# Antibody variants against a STAS domain protein

The target is an anti-sigma-factor antagonist (STAS) domain protein from Piscirickettsiaceae.

Target sequence (residues unprefixed): MSLTSRVTEDAVNIYVEGNFDIGCYDEFNKALNDNLNTSSKFVIDLSKTTYMDSSALGMMLLLREKLGGQSSKVEFINVNDSVMKILCDAKFDQLFTINP

Starting antibody Fv (heavy H: and light L:, each numbered sequentially): VH: EVQLVQSGAEVKKPGESLKISCKGSGYTFTDFLIGWVRQMPGKGLEWMGIIDIRFSYARYSPSFQGQVTISADKSITTAYLQWSSLKASDTAMYYCARLSKLPNDGEMYWGQGTLVTVSS VL: DIVMTQTPLSSPVTLGQPASISCRSSQSLLDWFGDNLLSWLQQRPGQPPRLLIYKASTRFSGVPDRFSGSGAGTDFTLKISRVEAEDVGVYYCMQLMSRPFTFGGGTKVEIK

Folding the sequences together gives this model.
């Protein structure tokens, strides 16, 4: 399991491979710290993500709040059907842009 | 009032199985995580693992991976710690603890403990 | 794993006098959101642990204000301003930054 980041001109891109859970928190903090002052847009690429839990959902809510809540730009991409259900059950489709 | 009530003390022989319980009350059980902590006689605290109740998803500290099973039954608001084959070195006090699902929220509640004694 | 080092191992204290317990982590516990993910637990003789302080300095509900936490990054301190008989026990620091969660070795506070 890993969480990595890459900055492009338009966004901070976060990639999560495997299970997205509380074990990613240290890597999440590192990715955010490495990308201070680079962009207001975050793209969470879930193409290699097999699962998300309550802590992962919590991490995204913390990110959203830090980035300004309603004005934040956090997008999910490459979301499989099982993770899509988790996100929609949590009403993330009302809080974030989700591109399967 | 948040309460975690654990099952009673156990005396077992090496090779036997065991399942101990932690029943949560006074809160919405599925909104929180339950962790398990071992305290060997006269020793400090060791984190064993954690379960996300809503998703029934357990994760283990490396030294406990494959040694125990953590599970939950949402219908009776109870988490479990289970051994398929006990060893004498499993003799310890075992605690459950409730944690928030938010990673940077450190609020925590503890059960009273379950003493497990494994001897021939 | 993040190693947590507590000092002293034992702290005999005269009733009414202060006690100070140190905890050092092998890496920073400060997260991007500005929180230090360090908790202090108290374990009285024969009792389960209970939470005293979380996020380095936030007192948990019901904990007397003679308990205070301070520090950031890698260095943390728990202080008891005036030790009472009920404060006898073992105190642990615990990090919640990285898995596995880890504890300090404990500090025994006792009345001399």
């Amino acid at each position: 399991m890993s969480l990595t980041s890459r900055v492009t001109e338009d966004a901070v891109n976060i990639y999560v491979e495997g299970n997205f859970d509380i074990g990613c928190y240290d890597e999440f903090n590192k990715a955010l710290n490495d990308n201070l002052n680079t962009s207001s847009k975050f793209v969470i690429d879930l193409s290699k993500t097999t699962y998300m839990d309550s802590s992962a959902l919590g991490m995204m809510l913390l990110l959203r709040e830090k980035l300004g809540g309603q004005s934040s730009k956090v997008e999910f991409i490459n979301v499989n059907d099982s993770v899509m259900k988790i996100l929609c059950d949590a009403k993330f489709d009302q809080l974030f842009t989700i591109n399967p | 009032e948040v309460q975690l009530v654990q099952s009673g003390a156990e005396v077992k022989k090496p090779g036997e199985s065991l399942k101990i319980s932690c029943k949560g009350s006074g809160y919405t059980f599925t909104d929180f995580l339950i962790g398990w902590v071992r305290q060997m006689p006269g020793k400090g605290l060791e984190w064993m693992g954690i379960i996300d109740i809503r998703f029934s998803y357990a994760r283990y500290s490396p030294s406990f991976q494959g040694q125990v099973t953590i599970s939950a039954d949402k219908s009776i608001t109870t988490a479990y710690l289970q051994w398929s084959s006990l060893k004498a070195s499993d003799t310890a006090m075992y605690y459950c603890a409730r944690l928030s699902k938010l990673p940077n929220d450190g609020e925590m509640y503890w059960g009273q403990g379950t003493l497990v004694t494994v001897s021939s | 794993d993040i190693v947590m080092t507590q000092t002293p191992l034992s702290s005999p204290v005269t009733l009414g006098q202060p006690a100070s317990i140190s905890c050092r982590s092998s890496q920073s516990l400060l997260d991007w959101f500005g929180d230090n993910l360090l908790s202090w637990l108290q374990q009285r003789p024969g009792q389960p642990p209970r939470l005293l302080i979380y996020k380095a300095s936030t007192r948990f509900s019901g904990v007397p204000d003679r308990f205070s936490g301070s520090g950031a990054g890698t260095d943390f301190t728990l202080k008891i301003s005036r030790v009472e008989a009920e404060d006898v026990g073992v105190y642990y620091c615990m990090q919640l930054m990285s898995r596995p969660f880890t504890f300090g070795g404990g500090t025994k506070v006792e009345i001399k």

However plausible they look, all structures and binding effects here are computed, not measured.

## Trial 1

Problem: Is it true that H:Lys101 to Pro would leave predicted binding unaffected?

Solution: No, predicted binding rises, and this variant becomes the reference, the design on which later trials build. Proline keeps lysine's contact with Ser54 but loses a backbone hydrogen bond to Ser55. It may help by stiffening CDR-H3, though the contacts alone do not explain the gain.

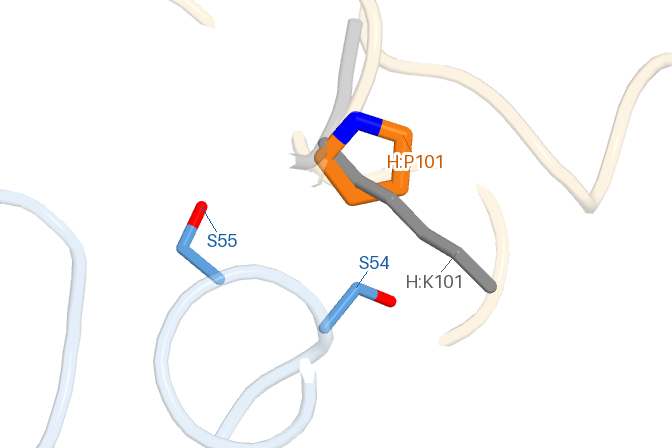
H:Lys101 to Pro near Ser54 and Ser55, with the old side chain gray, the new one orange and target residues blue. Throughout, dashed lines are the polar contacts of just the one model drawn; a bond that most other predictions lack is treated as absent in the text.

## Trial 2

Problem: Is predicted binding lost with L:Trp32 to Phe and L:Phe33 to Leu?

Solution: No, a large gain is predicted, and both substitutions are kept. In CDR-L1, L:Phe32 gives up Asn33 but adds Tyr25, Phe28, Leu62 and Leu63, while L:Leu33 retains only Leu62 and Lys66. The smaller pair probably lets one ring settle into this hydrophobic helical patch, but neither substitution can be credited alone.

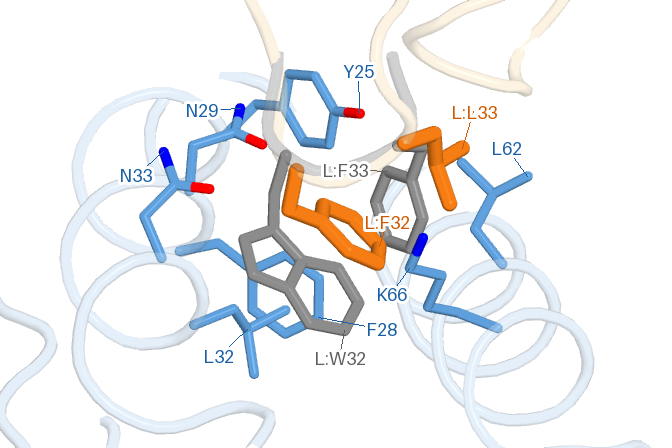
L:Trp32 to Phe and L:Phe33 to Leu near Tyr25, Phe28, Leu62 and Lys66.

## Trial 3

Problem: Should we expect L:Asp31 to Ser to boost binding?

Solution: No, expect a decline. Aspartate rests against Tyr25 and hydrogen-bonds to it, whereas serine only grazes Tyr25, Asn29 and Asn33. H:Asn104 picks up a hydrogen bond to Tyr25, apparently without making up the loss.

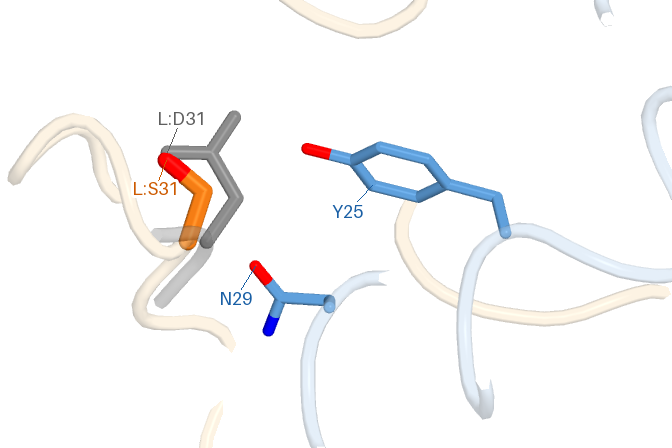
L:Asp31 to Ser near Tyr25 and Asn29.

## Trial 4

Problem: Does H:Leu33 to Ile with L:Ser98 to Thr improve or worsen predicted binding?

Solution: It greatly worsens the prediction. In the reference, H:Leu33 brushes Ser55 and L:Ser98 lies against Asp26. Both replacements branch near the backbone and might crowd their surroundings, but the variant cannot be placed reliably, so the cause stays open.

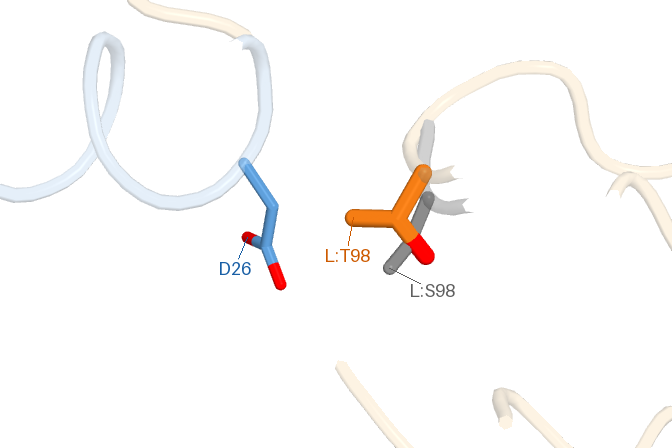
L:Ser98 to Thr near Asp26, overlaid on the reference pose.

## Trial 5

Problem: Where does H:Leu33 to Tyr with L:Asp31 to Arg stand in predicted binding?

Solution: Far behind the reference. Arginine replaces the aspartate that bonds to Tyr25, and tyrosine adds bulk near Ser55. Losing that bond plausibly contributes, as in trial 3, but there is no trustworthy structure to check.

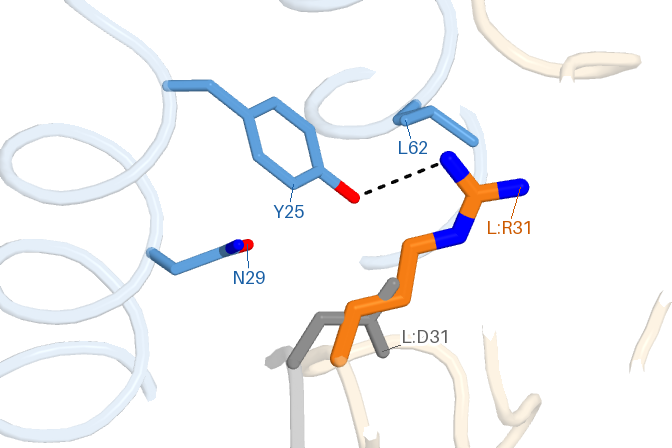
L:Asp31 to Arg near Tyr25, Asn29 and Leu62.

## Trial 6

Problem: If we introduce H:Tyr57 to Asn, should we expect the binder to improve?

Solution: No, expect no meaningful change, so tyrosine stays. This CDR-H2 tyrosine hydrogen-bonds to Asn19 and Asp21 and leans on Asp21, Tyr51 and Asp53. Asparagine instead makes a hydrogen bond to Asp53, which may be a fair exchange on these polar target loops.

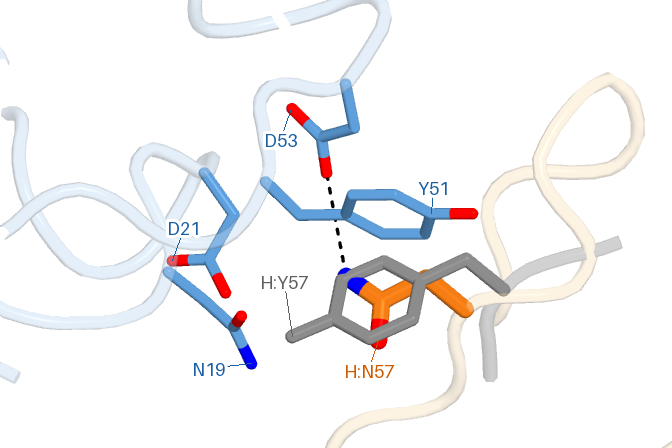
H:Tyr57 to Asn near Asn19, Asp21, Tyr51 and Asp53.

## Trial 7

Problem: Is it true that H:Pro103 to Met with L:Asp31 to Ser would leave predicted binding unaffected?

Solution: No, predicted binding drops sharply. The reference's proline nestles against Ile22, Tyr25 and Met59, so both substitutions alter partners of Tyr25. The drop exceeds that from serine alone, suggesting that methionine adds harm, although the variant's placement is uncertain.

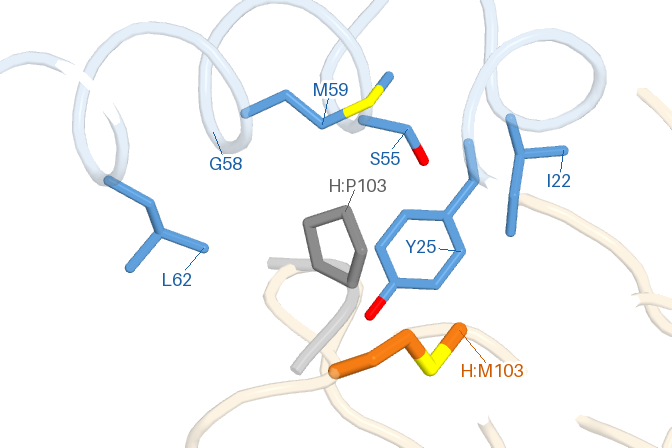
H:Pro103 to Met near Ile22, Tyr25 and Met59.

## Trial 8

Problem: Is predicted binding lost with H:Pro103 to Leu and L:Asp31 to Phe?

Solution: Yes, predicted binding declines. Leucine keeps Tyr25 but loses Ile22 and Met59. Phenylalanine meets Asn29 and Leu62 without replacing the hydrogen bond to Tyr25. L:Phe32 and L:Leu37 also let go of Tyr25, so the pair seems to disturb the fit around that ring.

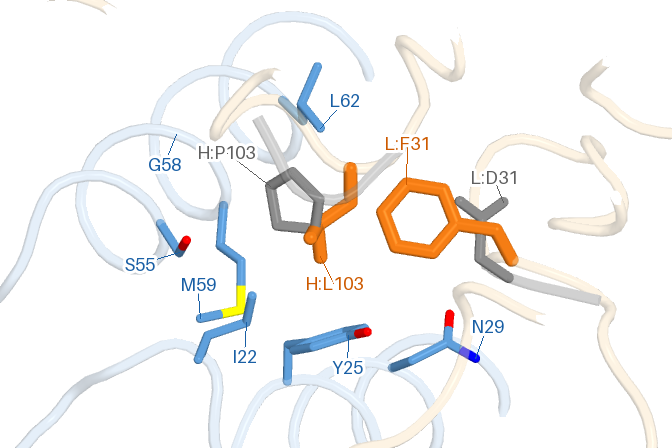
H:Pro103 to Leu and L:Asp31 to Phe near Ile22, Tyr25, Asn29, Met59 and Leu62.

## Trial 9

Problem: Should we expect H:Pro103 to Ser to boost binding?

Solution: No, a decline is expected. Serine still touches Tyr25 but no longer Ile22 or Met59, and the backbone hydrogen bond from H:Pro101 to Ser55, regained in trial 2, disappears. Proline probably supplies both a nonpolar surface and a suitable loop shape.

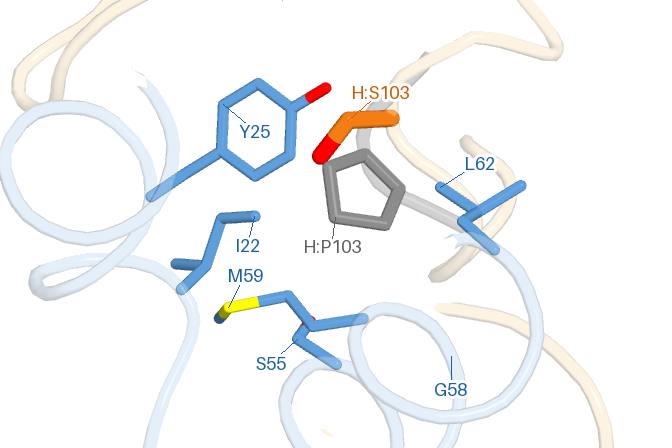
H:Pro103 to Ser near Ile22, Tyr25, Ser55 and Met59.

## Trial 10

Problem: Does L:Ser98 to Lys improve or worsen predicted binding?

Solution: Neither; it looks neutral, and serine stays. Both side chains sit against Asp26. Lysine forms no salt bridge there, which may be why its positive charge brings no benefit.

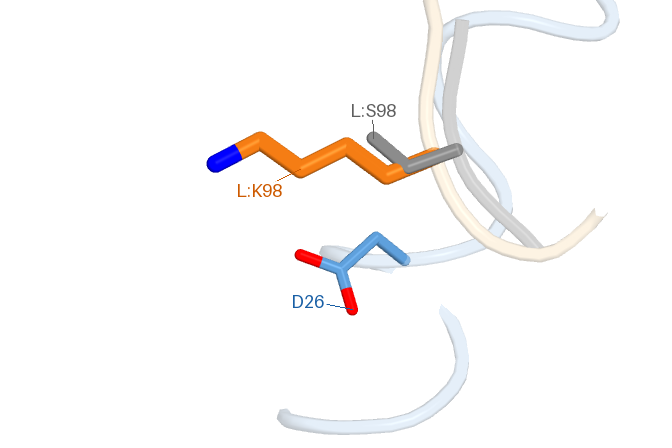
L:Ser98 to Lys near Asp26.

## Trial 11

Problem: Where does H:Asp52 to Tyr with H:Pro101 to His stand in predicted binding?

Solution: Far behind the reference. The original aspartate hydrogen-bonds to Ser54's side chain and backbone, while the proline contacts Ser54 and Ser55. Two bulky rings may not fit at the start of this target helix, but without a dependable pose that remains conjecture.

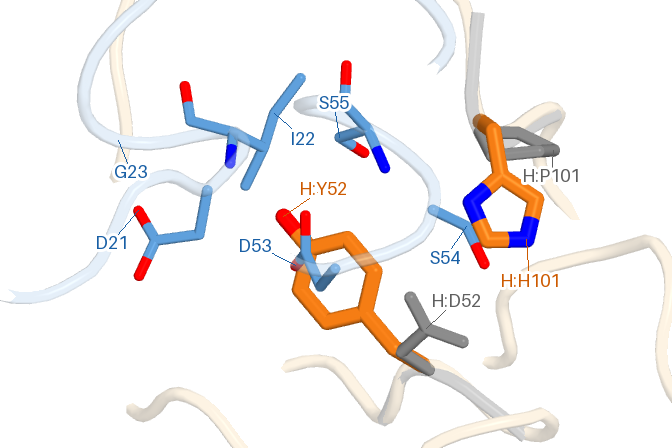
H:Asp52 to Tyr and H:Pro101 to His near Asp53, Ser54 and Ser55, overlaid on the reference pose.

## Trial 12

Problem: If we introduce L:Arg99 to Leu, should we expect the binder to improve?

Solution: Yes, improvement is expected, and leucine joins the reference. This CDR-L3 position covers Ile22 and Gly23 both before and after. Arginine has no salt bridge there, so leucine probably matches the nonpolar surface while avoiding the cost of burying a charge.

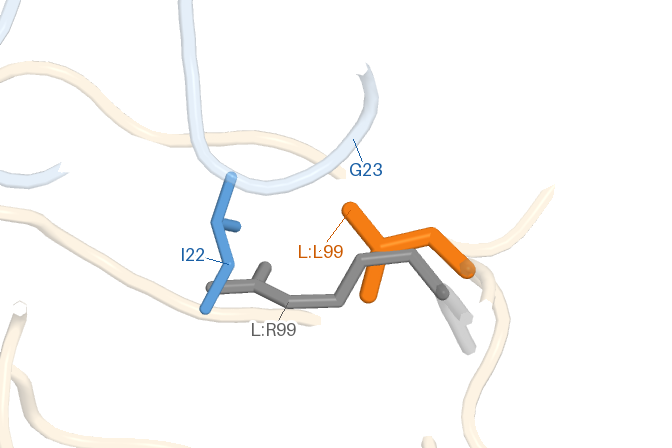
L:Arg99 to Leu near Ile22 and Gly23.

## Trial 13

Problem: Is it true that H:Leu33 to Phe with H:Phe55 to Met would leave predicted binding unaffected?

Solution: No, predicted binding rises, and both are carried forward. Where leucine in CDR-H1 hardly reaches the target, phenylalanine presses against Ile22, Ser54 and Ser55. Methionine keeps Asp53 but sheds Tyr51, Ser54, Leu57 and Ile86. Better filling near Ile22 may outweigh those losses, though neither substitution is tested alone.

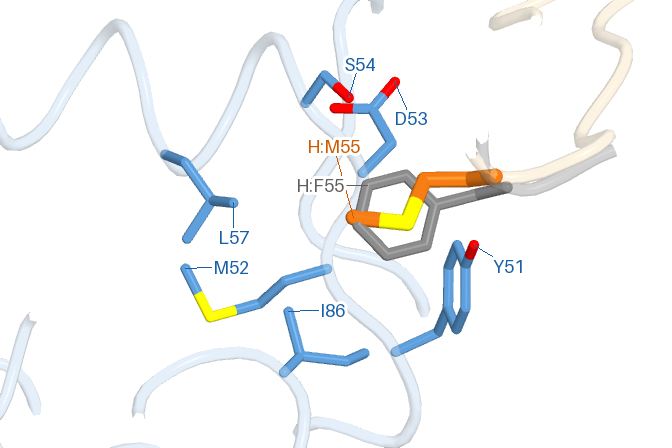
H:Phe55 to Met near Tyr51, Asp53, Ser54, Leu57 and Ile86.

## Trial 14

Problem: Is predicted binding lost with H:Arg59 to Lys and L:Ser98 to Arg?

Solution: No, it is predicted to hold level, and the reference stands. Lysine preserves the salt bridge to Asp21. The new arginine pairs with Asp26 but also approaches the positive Lys30, so attraction and repulsion may cancel.

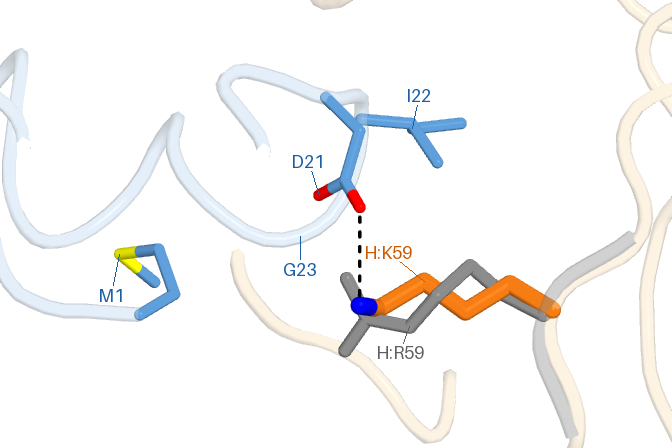
H:Arg59 to Lys near Asp21, Ile22 and Gly23.

## Trial 15

Problem: Should we expect L:Leu99 to Ile to boost binding?

Solution: No, expect essentially no change; leucine stays. Both isomers cover Ile22 and Gly23, suggesting that nonpolar character matters more here than branching.

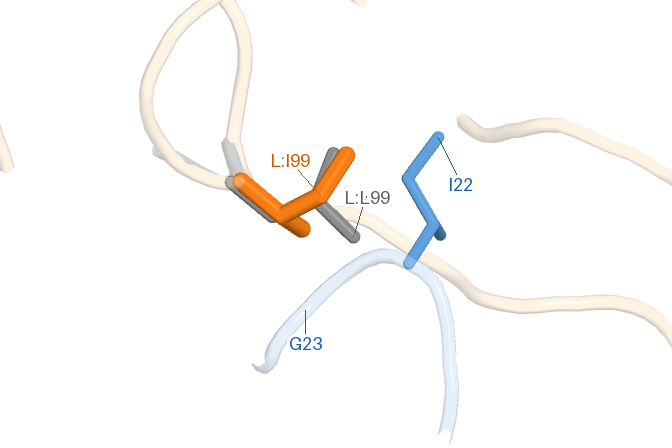
L:Leu99 to Ile near Ile22 and Gly23.

## Trial 16

Problem: Does H:Asp52 to Ser with L:Leu99 to Ile improve or worsen predicted binding?

Solution: It greatly worsens the prediction. Isoleucine keeps its contacts and is neutral alone, which points to serine. Serine loses the hydrogen bonds to Ser54 and only skims Asp53. Those bonds apparently outweigh any repulsion between H:Asp52 and the target's Asp53.

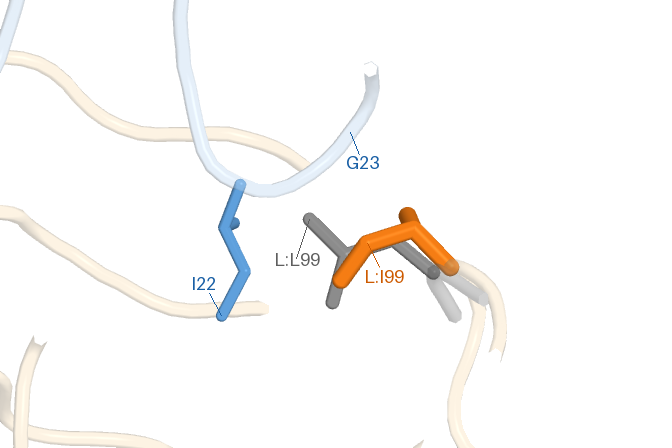
L:Leu99 to Ile, one of this trial's substitutions, near Ile22 and Gly23.

## What the predictions favor

The best design comes from trial 13 and is predicted to bind far better than the start. It carries H:Phe33, H:Met55, H:Pro101, L:Phe32, L:Leu33 and L:Leu99.

Final sequence: VH: EVQLVQSGAEVKKPGESLKISCKGSGYTFTDFFIGWVRQMPGKGLEWMGIIDIRMSYARYSPSFQGQVTISADKSITTAYLQWSSLKASDTAMYYCARLSPLPNDGEMYWGQGTLVTVSS VL: DIVMTQTPLSSPVTLGQPASISCRSSQSLLDFLGDNLLSWLQQRPGQPPRLLIYKASTRFSGVPDRFSGSGAGTDFTLKISRVEAEDVGVYYCMQLMSLPFTFGGGTKVEIK

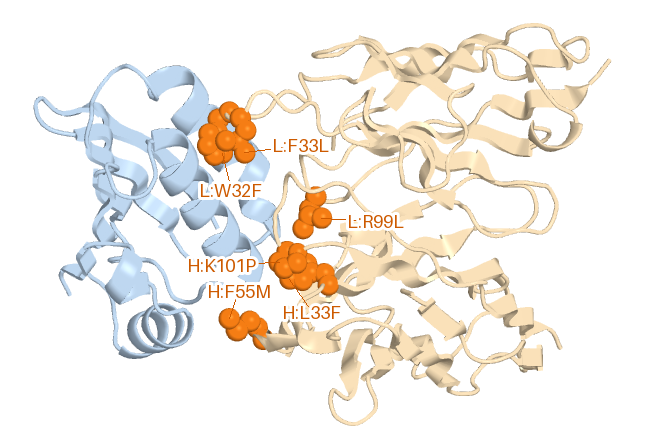
The final complex, with the target pale blue, the binder pale orange and side chains that differ from the start as orange spheres.

The predictions favor nonpolar side chains against the target's helices: L:Phe32 with L:Leu33 around Phe28 and Leu62, leucine or isoleucine at L:99 over Ile22, and prolines at H:101 and H:103. H:Phe33 near Ile22 is favored together with H:Met55. Two aspartates appear to be the polar anchors, L:Asp31 for Tyr25 and H:Asp52 for Ser54.

There is more freedom at H:57 (tyrosine or asparagine), H:59 (arginine or lysine facing Asp21) and L:98 (serine, lysine or arginine). The predictions argue against replacing either anchor or H:Pro103, leaving arginine at L:99, and combining H:Ile33 with L:Thr98.